The surface covered by this minibinder, on a bacterial protein of the thioesterase superfamily, comprised an exposed β-strand, a neighboring helix and the loops around them. The binding poses and outcomes described here were all predicted by computation, and none was measured.

Target sequence: MTQSVAPYEMPIIIQPQDIDLMGHVNNIVYLRWVQDVATAHWNHAATDEEKAGLLWMVTRHEIDYLRQVFAEDKLIARTWVGKAQRRRFERHTEIRREQDGKVVAKALTWWFPVDHATKKPTTVAEEVRARFAAQVD

Starting binder sequence: SAMRLRIEQENEDISAPRYRVYLRDAAGRESSFTLDTGGEAPVTYTDENGNEETLYFRLNADGSLTLSNEEDLSAFSFSPSSD

The predicted pose of the binder on its target:
Amino acid sequence: MTQSVAPYEMPIIIQPQDIDLMGHVNNIVYLRWVQDVATAHWNHAATDEEKAGLLWMVTRHEIDYLRQVFAEDKLIARTWVGKAQRRRFERHTEIRREQDGKVVAKALTWWFPVDHATKKPTTVAEEVRARFAAQVD
Amino acid sequence: SAMRLRIEQENEDISAPRYRVYLRDAAGRESSFTLDTGGEAPVTYTDENGNEETLYFRLNADGSLTLSNEEDLSAFSFSPSSD
Repeated sequence: MTQSVAPYEMPIIIQPQDIDLMGHVNNIVYLRWVQDVATAHWNHAATDEEKAGLLWMVTRHEIDYLRQVFAEDKLIARTWVGKAQRRRFERHTEIRREQDGKVVAKALTWWFPVDHATKKPTTVAEEVRARFAAQVD
Repeated sequence: SAMRLRIEQENEDISAPRYRVYLRDAAGRESSFTLDTGGEAPVTYTDENGNEETLYFRLNADGSLTLSNEEDLSAFSFSPSSD
């Protein structure tokens, strides 16, 4: 079985509305970035059939805010699935400041698969789990 | 010293989730509360600069969770959509 578990990376574009009155990025914006890179990774690596057939719901999200971010910062989001189970992808995300390589936030998100047609809980096929994760059940 | 936010579904019903929210702020103050469908809650925290800020939470009827630094809760929706 081929393992292609390299992290997915995406630049983050800071928008004017992301900046509060004190010149810092609002803490809730980091959550948007975590969701955006997860979505981009899924859309990049999933087939059209898989994207049409599955919805993903978050059942747990944890984020550490390690460093403040300012409008002039250049950021890279990096995400990967550490462990993939039939009903859970454990997704890690790191947001790094490109200028100095410092991690500004780390997140761990549990994604739960839902069948798009029925809106009911489902399971993730072994081939999909193996494509995304280093560890499978 | 690091701020941490954790949002976790407490029940197994994905069509009517109940979330528990934990927040540890930069001063080390911990808060937690539960949101049921239609629930709203502000939570005040100390940011990394020592300023008091407020996060506003709403659990929407469709199971999504809206978060904002403003009382205008349309600023951000967190899950259940994955696309």

The binder's first strand paired with the target's through backbone hydrogen bonds, from binder Met3 opposite target Tyr65 to binder Gln9 opposite target Thr59. Each step altered the running best, initially this design, and was compared with it.

The first step, leucine 5 to glycine, was predicted to destabilize the complex severely. Binder Leu5 had rested against target Leu31 while its backbone bonded to target Ile63, and the variant had no reliable pose. Glycine removes the hydrophobic side chain and loosens a strand, so both effects may have contributed.

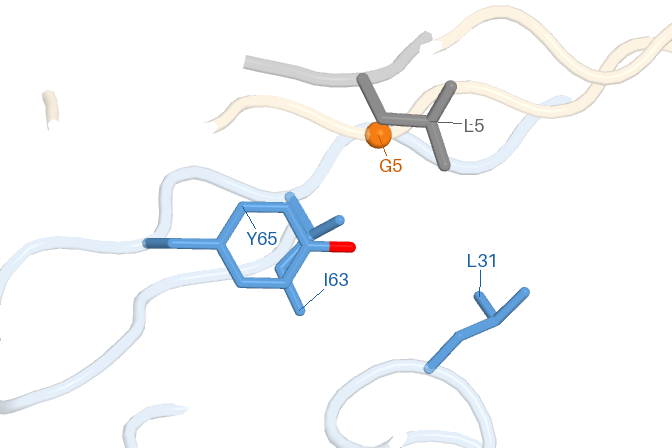
Leucine 5 to glycine beside target Leu31, Ile63 and Tyr65, with the old side chain in gray, the new in orange and target residues in blue. Here and below, any dashes link polar atoms that lie close in one sampled model; the text goes by what most predictions agree on, which may be fewer bonds.

Changing leucine 5 to tryptophan was computed to be highly unfavorable. Again no dependable binding mode emerged. Tryptophan is hydrophobic, but its broad ring probably did not fit where leucine had met target Leu31.

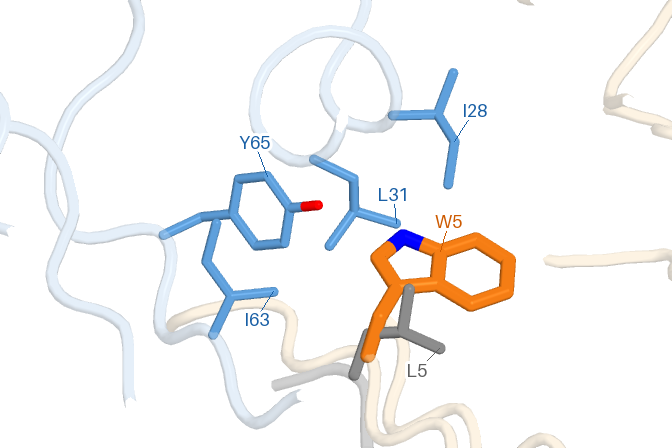
Leucine 5 to tryptophan, with target Ile28, Leu31, Ile63 and Tyr65.

Leucine 5 to asparagine, together with phenylalanine 76 to isoleucine, was predicted to be strongly destabilizing. Binder Leu5 and the loop residue Phe76 had both leaned on target Leu31, with Phe76 also reaching target Arg32, and the variant could not be placed with confidence. A polar amide and a smaller nonpolar group could each have weakened this cluster, but their effects were not separable.

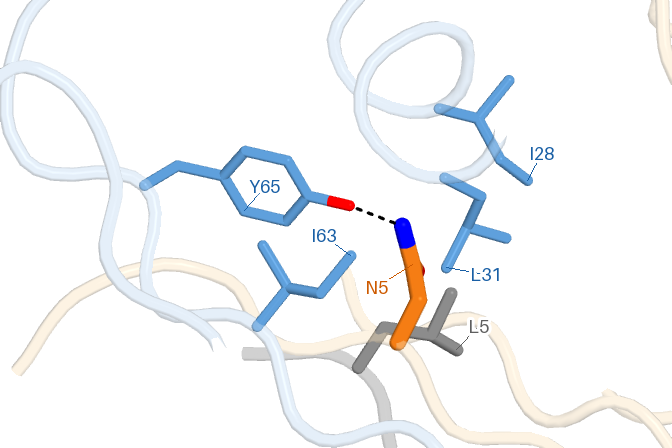
Leucine 5 to asparagine, with target Ile28, Leu31, Ile63 and Tyr65.

The next step combined asparagine 49 to tyrosine with leucine 67 to arginine and was computed to be unfavorable. In a binder loop, Asn49 had hydrogen bonded to target His24 and Gln68, whereas tyrosine found no lasting partner. On the sixth strand, Arg67 lay against target Ile28, which leucine had only grazed. The pose shifted, and binder Arg4 and Arg6 lost interactions with target Glu62, as did binder Ile14 with target Phe112. Either substitution could have caused the movement.

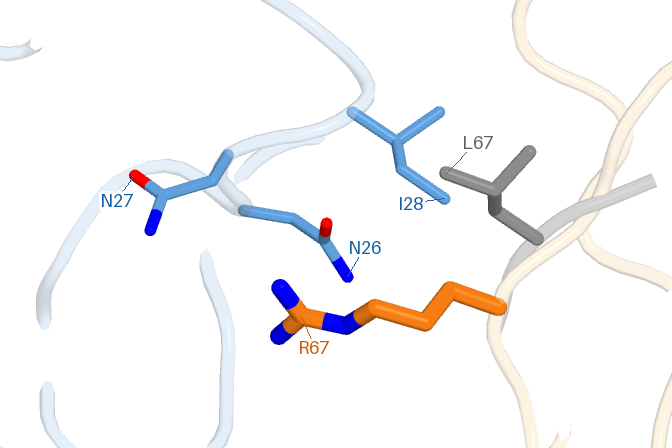
Leucine 67 to arginine near target Asn26, Asn27 and Ile28, with the old binder laid onto the new pose.

For methionine 3 to phenylalanine, the prediction was a large destabilization. Like methionine, the ring packed against target Asn27 and Tyr65, and the backbone bond to Tyr65 survived. Farther along the strand, binder Glu8 lost its salt bridge to target Arg60. A rigid ring may have strained the pairing, though the contacts hardly explained so large an effect.

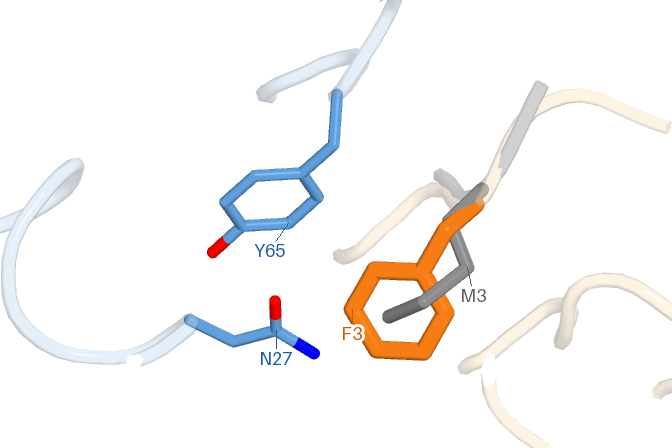
Methionine 3 to phenylalanine, with target Asn27 and Tyr65.

Phenylalanine 76 to serine, made with serine 79 to arginine, was computed to be unfavorable. Ser76 gave up the packing on target Leu31 and Arg32 and merely brushed target Ile28, while Arg79 gained a backbone hydrogen bond to target Gln35. Binder Phe78 now met target Leu31 and Gln35, and binder Leu67 met target Ile28. These gains may not have repaid the loss of the ring, although neither substitution was tested alone.

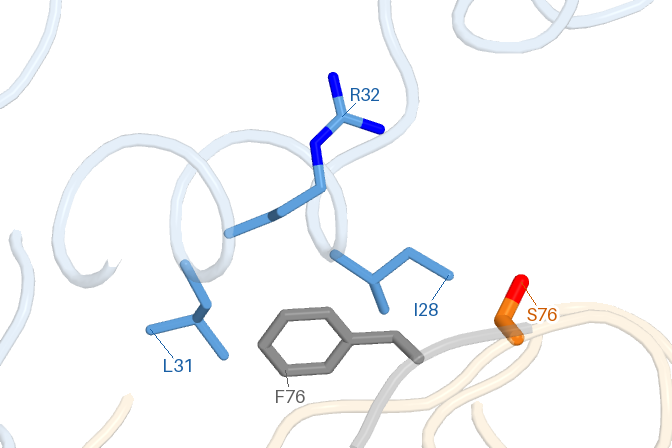
Phenylalanine 76 to serine, with target Ile28, Leu31 and Arg32.

Replacing isoleucine 7 with glutamate was predicted to destabilize the complex greatly. The backbone of binder Ile7 had bonded to target His61, and no trustworthy pose remained. Glutamate keeps those backbone atoms, so the likelier cause was exchanging a nonpolar, strand-favoring side chain for a charged one.

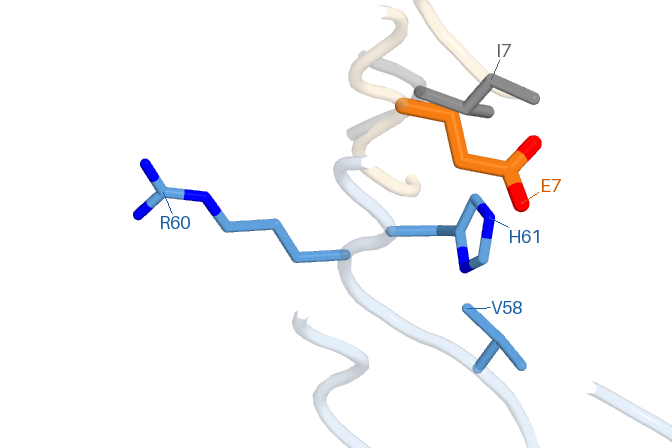
Isoleucine 7 to glutamate, with target Val58, Arg60 and His61.

Glutamate 48 to serine plus serine 68 to leucine was computed to be very unfavorable. Binder Glu48 had packed from its loop onto target Gln68, which the shorter serine scarcely reached. On the sixth strand, Leu68 lost serine's faint touch on target Ile28. Although binder Leu67 gained packing there, binder Arg4 and Arg6 lost interactions with target Glu62, and binder Phe76 left target Leu31. The disturbance could not be assigned to either substitution.

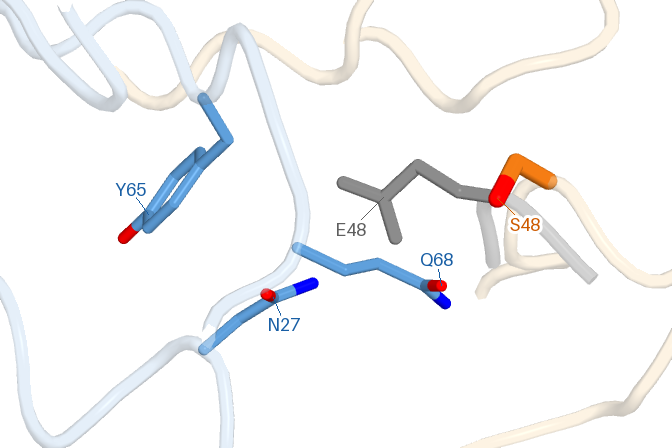
Glutamate 48 to serine, with target Asn27, Tyr65 and Gln68.

A large destabilization was predicted for leucine 5 to tyrosine. No credible pose replaced the one in which leucine met target Leu31. With glycine, tryptophan and asparagine, this suggested a site suited to a medium-sized aliphatic side chain.

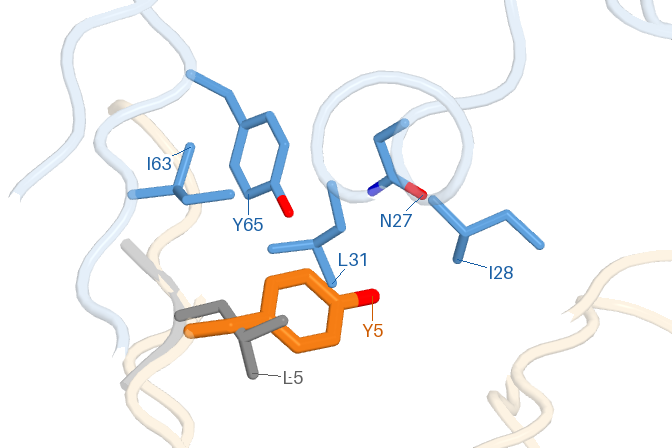
Leucine 5 to tyrosine, with target Asn27, Ile28, Leu31, Ile63 and Tyr65.

Arginine 4 to isoleucine was computed to be sharply unfavorable. Binder Arg4 had formed salt bridges with target Glu62 and Asp64, and without it the binder's placement became uncertain. Isoleucine suits strands well, so the missing positive charge and reach were the probable cause.

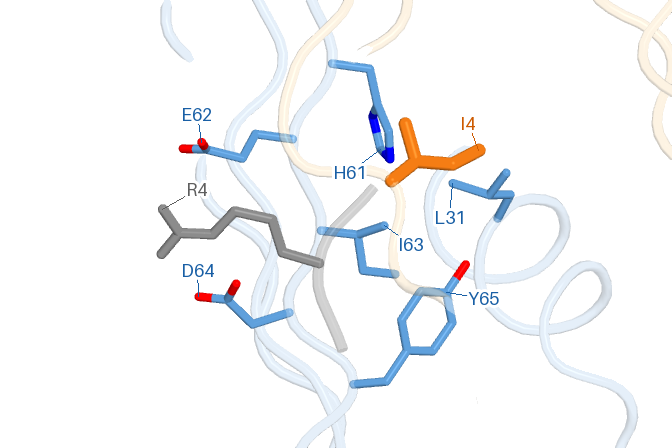
Arginine 4 to isoleucine, laid onto the earlier design's pose, with target Leu31, His61, Glu62, Ile63, Asp64 and Tyr65.

Glutamate 48 to histidine was predicted to stabilize the complex. Where glutamate had rested on target Gln68, histidine packed against target Asn27, Tyr30 and Tyr65 and hydrogen bonded to Tyr30. Its neighbor, binder Asn49, traded a hydrogen bond to target His24 for packing. A ring that is both flat and polar plausibly suited this tyrosine-lined site, and the variant became the running best.

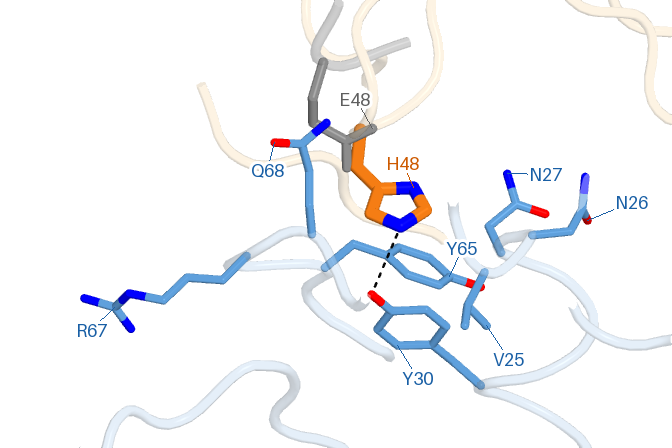
Glutamate 48 to histidine, with target Val25, Asn26, Asn27, Tyr30, Tyr65, Arg67 and Gln68.

Asparagine 51 to aspartate with aspartate 83 to glutamine was computed to be about neutral. On the binder's fifth strand, Asp51 put a negative charge near target Asp20, which asparagine had just skimmed. At the binder's C-terminus, previously without a steady partner, Gln83 lay on target Trp42 and Trp56. Repulsion and packing may have canceled, or both may have mattered little, and neither substitution was kept.

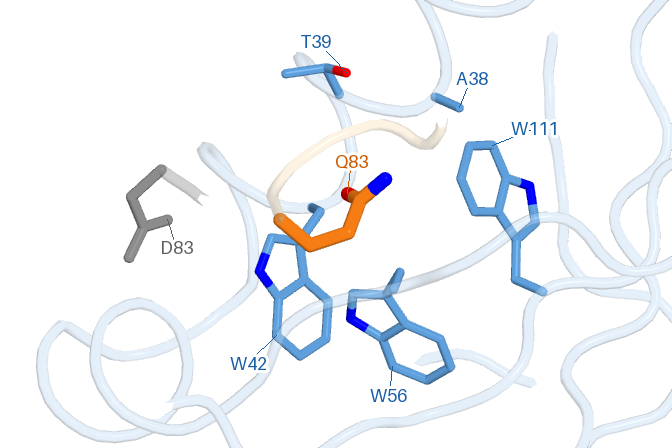
Aspartate 83 to glutamine near target Ala38, Thr39, Trp42, Trp56 and Trp111, with the old binder laid onto the new pose.

Isoleucine 14 to valine left predicted stability essentially unchanged. From the same binder loop position, valine still covered target Met57, Phe112 and Pro121, so this hydrophobic patch apparently tolerated the shorter side chain. Isoleucine stayed.

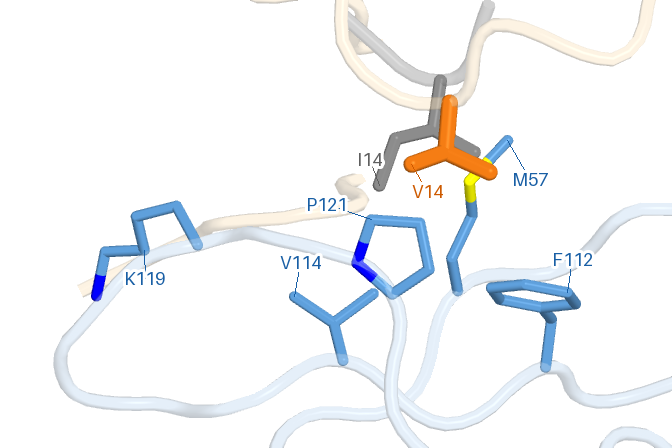
Isoleucine 14 to valine, with target Met57, Phe112, Val114, Lys119 and Pro121.

Leucine 55 to serine, paired with aspartate 83 to glutamine, was computed to be favorable. On the binder's fifth strand, Ser55 largely surrendered leucine's packing on target Ile28, and Gln83, like aspartate, held no consistent contact. Elsewhere, binder Glu53 gained a hydrogen bond to target Asn26, binder Arg4 packed on target Asp64 and binder Ile14 reached target Lys120, while binder Arg6 lost its salt bridge to target Glu62. The benefit may therefore have been indirect, and neither substitution could be credited alone. Both entered the running best.

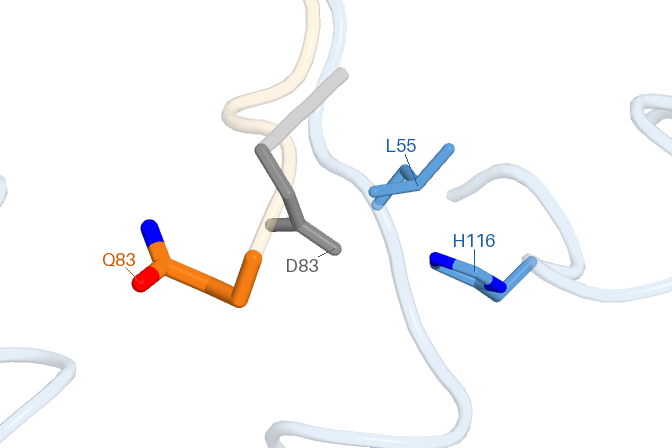
Aspartate 83 to glutamine, with target Leu55 and His116.

Serine 79 to threonine was predicted to make little difference. Both residues only brushed target Trp56 from their binder loop, threonine also grazing target Trp111. The extra methyl group seemed too peripheral to matter and was not retained.

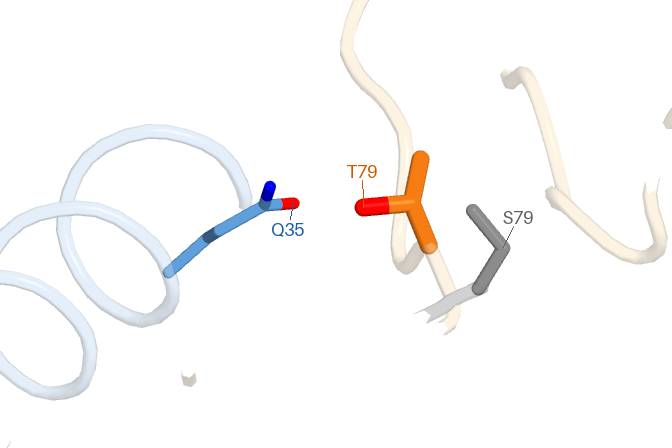
Serine 79 to threonine, with target Gln35.

Tried on the updated running best, isoleucine 14 to valine was again computed to be roughly neutral. Valine lost contact with target Val114 and Lys120 but kept target Met57, Phe112 and Pro121, suggesting that these formed the core of the patch. The running best stood.

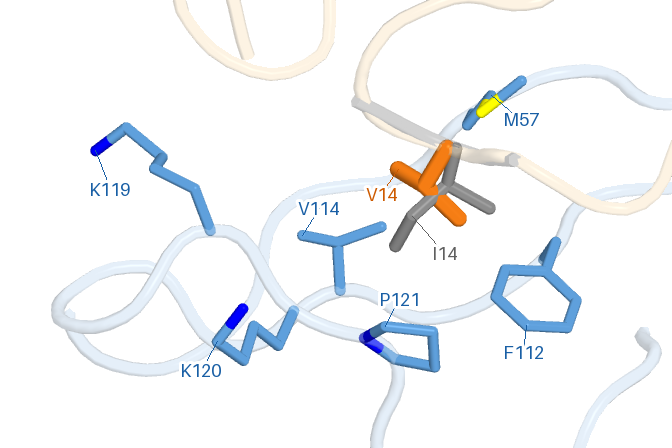
Isoleucine 14 to valine, with target Met57, Phe112, Val114, Lys119, Lys120 and Pro121.

The best design overall carried glutamate 48 to histidine, leucine 55 to serine and aspartate 83 to glutamine. It was predicted to form a more stable complex than the starting binder, with a confidently modeled interface.

Final binder sequence: SAMRLRIEQENEDISAPRYRVYLRDAAGRESSFTLDTGGEAPVTYTDHNGNEETSYFRLNADGSLTLSNEEDLSAFSFSPSSQ

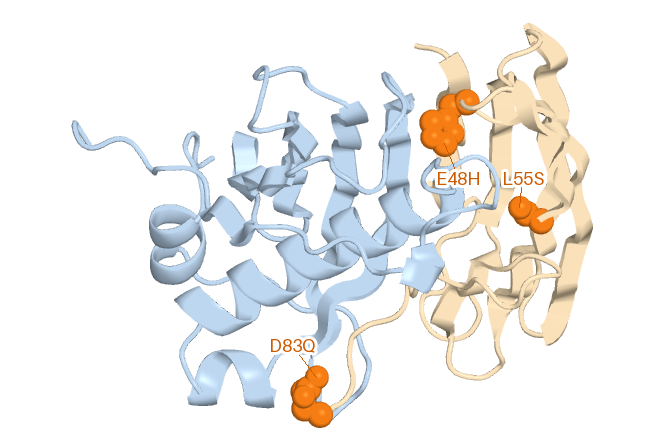
The whole final complex, with the target in pale blue, the binder in pale orange and side chains that differ from the start as orange spheres.

For this target, the predictions favored an intact strand pairing along target Thr59 to Tyr65. On the binder, that meant flexible methionine at position 3, positively charged arginine at 4 facing target Glu62 and Asp64, leucine at 5 against target Leu31, and nonpolar isoleucine at 7. Around the strand, they favored histidine at binder position 48 among the target's tyrosines, and either isoleucine or valine at 14 over target Met57, Phe112 and Pro121. Support for keeping binder Asn49 and Phe76, and for adopting Ser55 and Gln83, came only from paired substitutions. The clearest things to avoid were on the binder's first strand: aromatic rings at 3 or 5, glycine at 5, a negative charge at 7 and loss of the positive charge at 4.